Q: The target is a lipocalin-like protein from Marinigracilibium pacificum: MLKKSYFLIFACLFVFGLASCGNEEVVNSPLIGTKWIESKMVSENCDDPELNEIDDTGCSDGFCQNLTFTQSTIIHEFVENGQATVDDGPGLPYESDGTYIYADGEKFKYKIEGDKLTIYFDSKSEGDACDEYVVFVAEN

The starting nanobody, numbered sequentially along the chain: QVQLVESGGALVQPGGSLRLSCAASGFKSKFYNVRWYRQAPGKEREWVAGMSYIFGFKSYEDSVKGRFTISRDDARNTVYLQMNSLKPEDTAVYYCNVVDGEEYWGQGTQVTVSS

The predicted pose of the binder on its target:
Amino acid sequence: MLKKSYFLIFACLFVFGLASCGNEEVVNSPLIGTKWIESKMVSENCDDPELNEIDDTGCSDGFCQNLTFTQSTIIHEFVENGQATVDDGPGLPYESDGTYIYADGEKFKYKIEGDKLTIYFDSKSEGDACDEYVVFVAEN
Amino acid sequence: QVQLVESGGALVQPGGSLRLSCAASGFKSKFYNVRWYRQAPGKEREWVAGMSYIFGFKSYEDSVKGRFTISRDDARNTVYLQMNSLKPEDTAVYYCNVVDGEEYWGQGTQVTVSS
Repeated sequence: MLKKSYFLIFACLFVFGLASCGNEEVVNSPLIGTKWIESKMVSENCDDPELNEIDDTGCSDGFCQNLTFTQSTIIHEFVENGQATVDDGPGLPYESDGTYIYADGEKFKYKIEGDKLTIYFDSKSEGDACDEYVVFVAEN
Repeated sequence: QVQLVESGGALVQPGGSLRLSCAASGFKSKFYNVRWYRQAPGKEREWVAGMSYIFGFKSYEDSVKGRFTISRDDARNTVYLQMNSLKPEDTAVYYCNVVDGEEYWGQGTQVTVSS
């Protein structure tokens, strides 16, 4: 006649979140902390083929454009003869995923391939008349 | 042939406003950088404002910041400089400048702010 009630609580239920269940890594954007130097602008696959163009002058003879991606903003510089024209604003707020940069209520397809960043400003897959994009090279 | 034609320069009282226009033609693409420069009598030409085709970034010289706004109308292929709260120091010939692998200049438009 011994009645002992033991509530066995499953201990894994109360290990207070030490289970890294589904390691929810904050996917660091590959853009954060990076700086890019304009290399070329390309218009291709245009509905009007006469508009196809490659401008690969980039920073030739001291005129170019640079982008810096902070955690939350895109900072832009014009560079003329080695002198940056300082952006007078706090930069452009942005978010990104593995496919798009989201800024100013718009989205821009991008890709990083080695030391190159490509940003699409027009895309035929999104209904534009051309694929128009800028290729940047990583600083360093 | 690329052409840039500025307009909208006038005589205006201090505190007044003007809108300058730069009609651009002969470009193959709408992807070009636009800058405004000015030159006062006896002075070197100085940069005033710029607009990049990359994300539409805009930048301004410190003395015009908050008073001047650069913009563009792609349908009309025209760039604007809205100038508010004009001061006598803003008196100059204003030039539109476009860079698209090469550099192009307009002929200028005179802005005079009488003191």

A: All structures and binding outcomes here are computed predictions, with nothing measured in an assay.

Q: Is the V99T variant, in the binder's CDR3, predicted to bind better?

A: No, it is predicted to be comparable. V99 rests against target F63, which the more polar threonine only grazes. That contact seems to matter little, and the parent sequence stays.

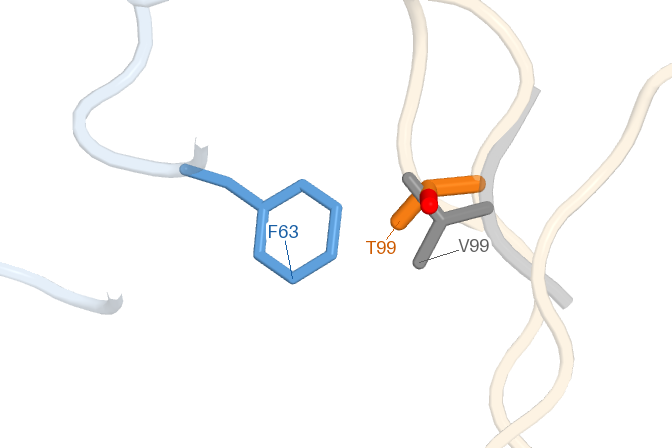
V99T beside target F63, with the old side chain gray, the new one orange and target residues blue. The close-ups each come from a single predicted structure, whose polar contacts are dashed; the discussion ignores those that don't recur across predictions.

Q: Should I expect G101L, also in CDR3, to boost binding?

A: No, expect no change. The backbone of G101 hydrogen-bonds to target D55, whereas leucine lies against target E53 and D55. The exchange looks even, and the swap is not kept.

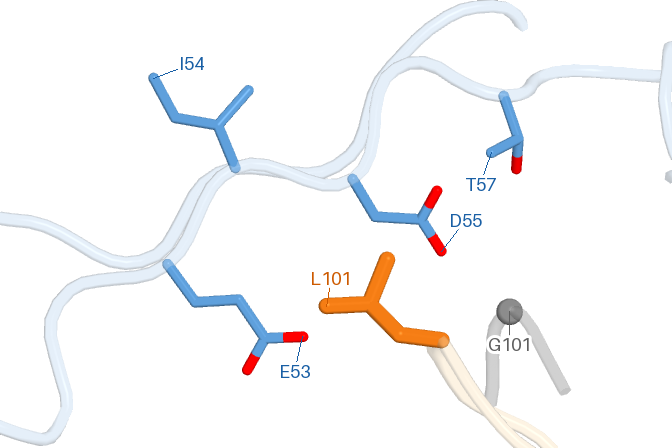
G101L with target E53, I54, D55 and T57.

Q: Is F55Y, in CDR2, predicted to bind worse than the parent sequence?

A: Yes, far worse. F55 sits in a hydrophobic pocket formed by target I74, L92, I101, F108, I119 and F121. A hydroxyl may be costly to bury there, but the variant's pose is too uncertain to show what happens.

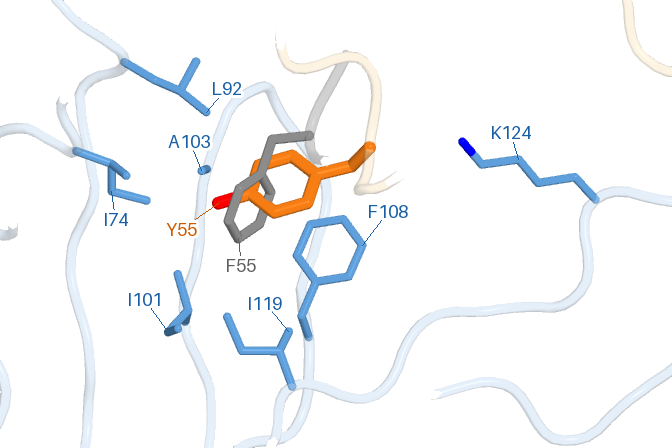
F55Y among target I74, L92, I101, F108 and I119.

Q: Is this binder improved by D100K/E103Q in CDR3?

A: It appears so in the predictions. Binder D100 lies near target E53 and D55, and binder E103 near target E80, all negatively charged. Now K100 forms a salt bridge with E53, and Q103 has no lasting contact. Binder K28 also reaches target E53 and the N52 backbone. Relief of repulsion probably helps, though neither swap can be credited alone. This becomes the parent sequence.

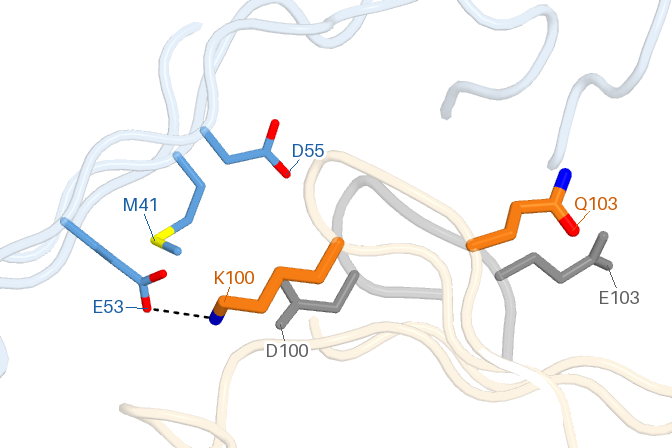
D100K/E103Q with target M41, E53 and D55.

Q: Is the F55G variant predicted to be the better binder?

A: No, it is predicted to be far worse. Glycine gives up all the ring's contacts with the target pocket, presumably leaving a cavity. Binder I54 picks up target F121, but K28 loses its new contacts.

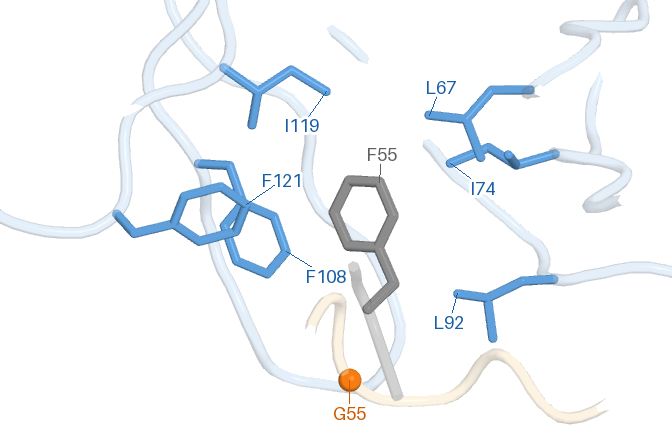
F55G with target L67, I74, L92, F108, I119 and F121.

Q: Should I expect F57L, in CDR2, to boost binding?

A: No, expect a steep decline. F57 touches target I74, H76 and L92, while leucine keeps only H76, and binder K28 loses contacts too. Hydrophobicity alone seems insufficient without the ring's reach.

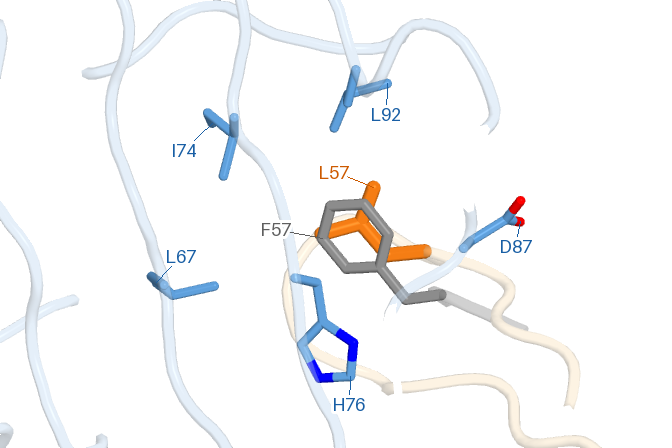
F57L with target I74, H76 and L92.

Q: On the current parent sequence, is F55Y predicted to bind worse?

A: Yes, worse. Tyrosine occupies the pocket, retaining target I74, L92, F108 and F121 but losing I119. Its hydroxyl finds no hydrogen bond with the target, which suggests the pocket prefers a wholly nonpolar ring.

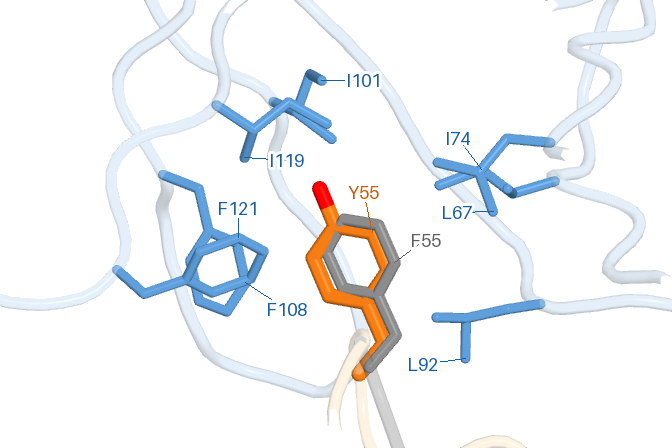
F55Y with target I74, L92, F108, I119 and F121.

Q: Is this binder improved by Y53L/F57N in CDR2?

A: It appears not; predicted binding worsens greatly. Y53 hydrogen-bonds to target E38 and touches M41 and V134, and leucine holds none of these. N57 keeps only target H76. The pose moves, and binder R35 loses its salt bridge to target E80. Losing two rings is the likely cause, but their shares cannot be separated.

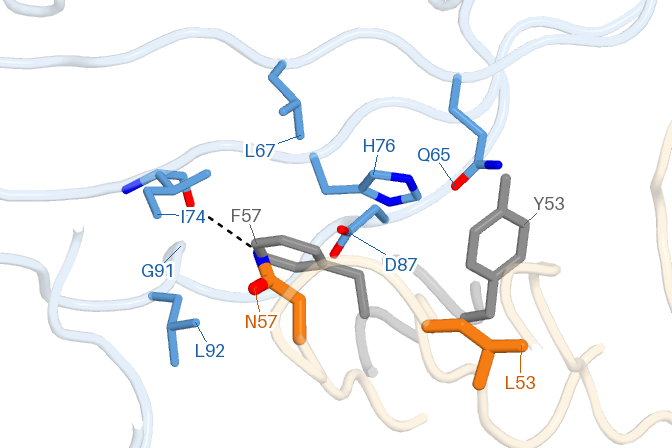
Y53L/F57N with target Q65, I74, H76 and L92.

Q: Is G101L predicted to be the better binder on the current parent sequence?

A: No, it is predicted to be worse. Here the G101 backbone hydrogen-bonds to both target D55 and T57, and leucine merely touches D55. Glycine may have more to lose now, which would explain why the same swap was neutral earlier.

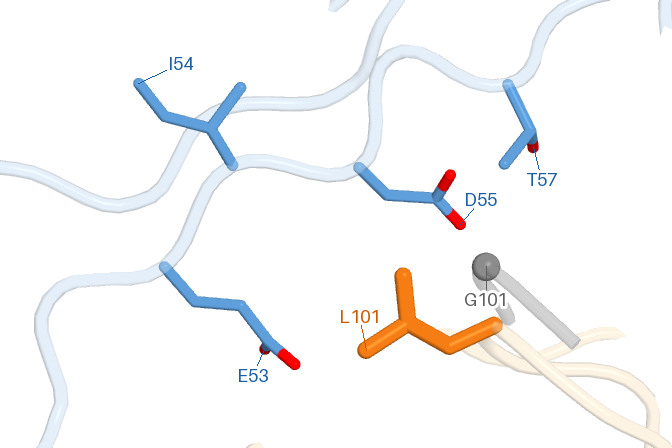
G101L with target E53, D55 and T57.

Q: Should I expect V99R, in CDR3, to boost binding?

A: Yes, a boost is likely. Valine touches only target F63. Arginine keeps that contact, forms salt bridges with target E38 and D61, lies along T57 and hydrogen-bonds to the G58 and F63 backbones. Its length and positive charge seem to reach an acidic patch beyond valine or threonine. The swap joins the parent sequence.

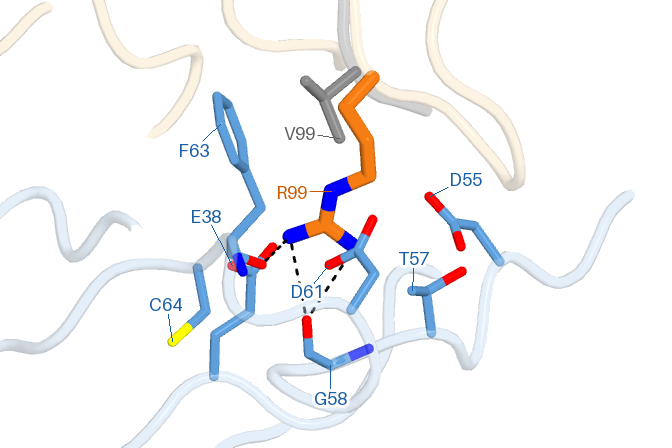
V99R with target E38, T57, G58, D61 and F63.

Q: Is N97Q, in CDR3, predicted to bind worse than the parent sequence?

A: No, it is predicted to be better. N97 has no stable contact, and the longer glutamine just brushes target F63. Binder S59 gains target F78, while binder K65 loses target D88. These small changes do not clearly explain the gain. The swap is carried forward.

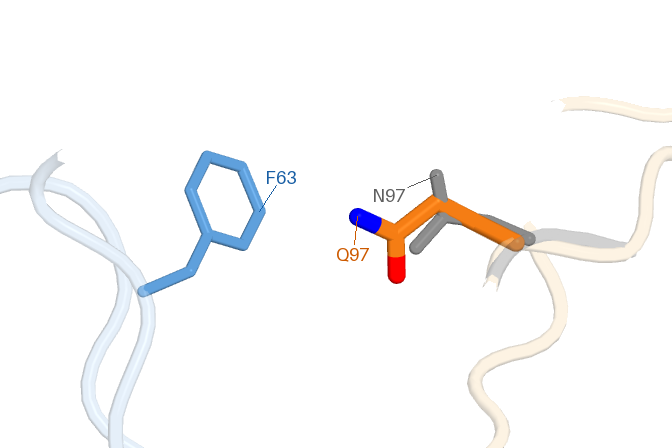
N97Q beside target F63.

Q: Is this binder improved by I54T in CDR2?

A: It appears not; predicted binding worsens. Binder I54 nestles against target Q65, V134 and F136. Threonine shifts to target L67 and F121 and hydrogen-bonds to Q65, but binder N33 loses its own bond to Q65. The new bond apparently fails to repay what is lost.

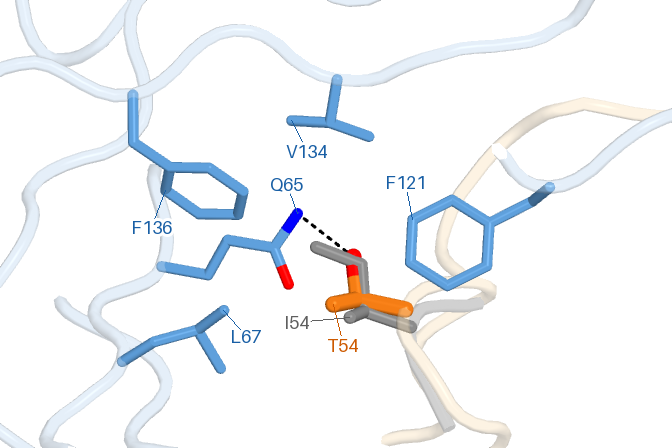
I54T with target Q65, L67, F121, V134 and F136.

Q: Is the Q103D variant, in CDR3, predicted to be the better binder?

A: No, it is predicted to be far worse. Q103 by now leans on target F63, while aspartate makes no consistent contact. Binder R35 also loses hydrogen bonds to the target's C64 and V79 backbones. Returning negative charge to this acidic surface is a plausible cause.

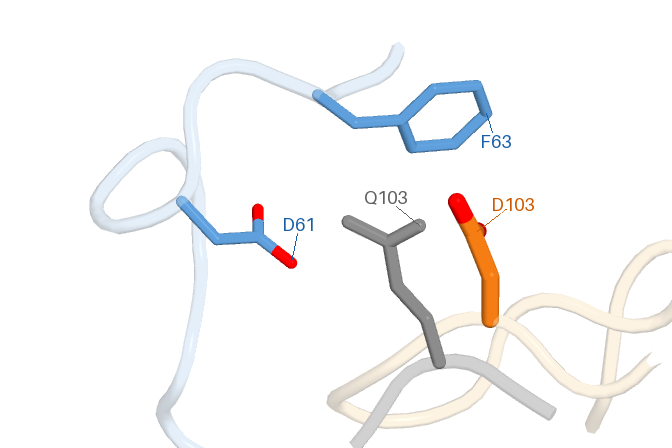
Q103D with target D61 and F63.

Q: Should I expect N33S/G50P, in CDR1 and CDR2, to boost binding?

A: No, expect a decline. Serine keeps N33's hydrogen bond to target Q65 but loses target F78, which proline meets more fully than G50 does. Binder K28, R35 and S52 each lose a contact. Proline may strain the backbone, but either swap could be responsible.

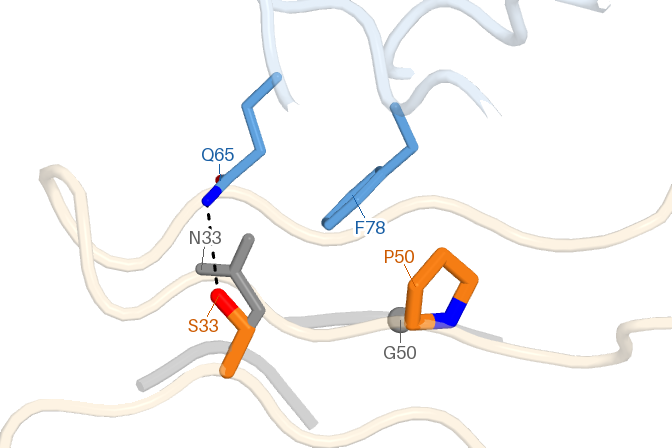
N33S/G50P with target Q65 and F78.

Q: Is S52M, in CDR2, predicted to bind worse than the parent sequence?

A: Yes, far worse. S52 hydrogen-bonds to target Q65 and fits against H76 and F78. Methionine only touches Q65, and binder N33 loses F78 as well. The site seems to need a small polar side chain.

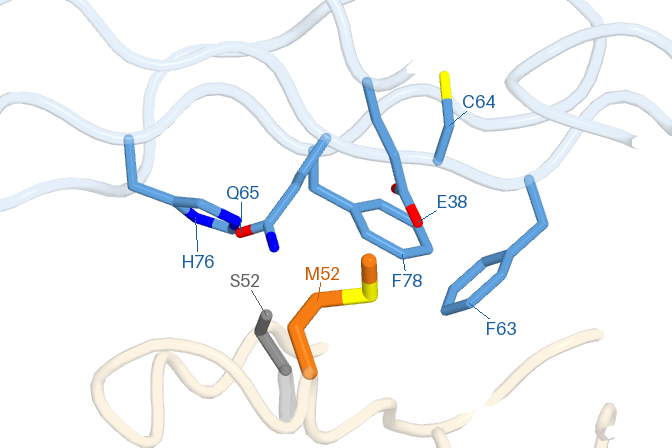
S52M with target Q65, H76 and F78.

Q: Which design comes out best overall?

A: The one carrying N97Q/V99R/D100K/E103Q, predicted to bind far better than the start and with a confidently modelled interface: QVQLVESGGALVQPGGSLRLSCAASGFKSKFYNVRWYRQAPGKEREWVAGMSYIFGFKSYEDSVKGRFTISRDDARNTVYLQMNSLKPEDTAVYYCQVRKGEQYWGQGTQVTVSS

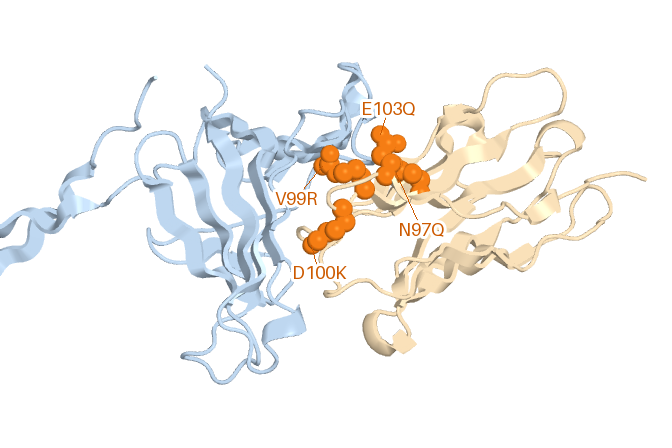
The final complex, with the target pale blue, the binder pale orange and side chains that differ from the start as orange spheres.

Q: What does this target want from a binder?

A: The predictions favor a hydrophobic anchor in CDR2: F55 filling the target pocket, F57 spanning target I74, H76 and L92, and I54 against target V134 and F136. Beside it, binder N33 and S52 hydrogen-bond to target Q65, and binder Y53 to target E38.

In CDR3 they favor positive or neutral residues facing the target's acids: R99 toward E38 and D61, and K100 toward E53, the latter tried only together with Q103. Glycine suits binder position 101, and glutamine suits 97 for unclear reasons.

They disfavor shrinking the anchor or making it polar, adding bulk at binder positions 52 or 101, and placing a negative charge at 103.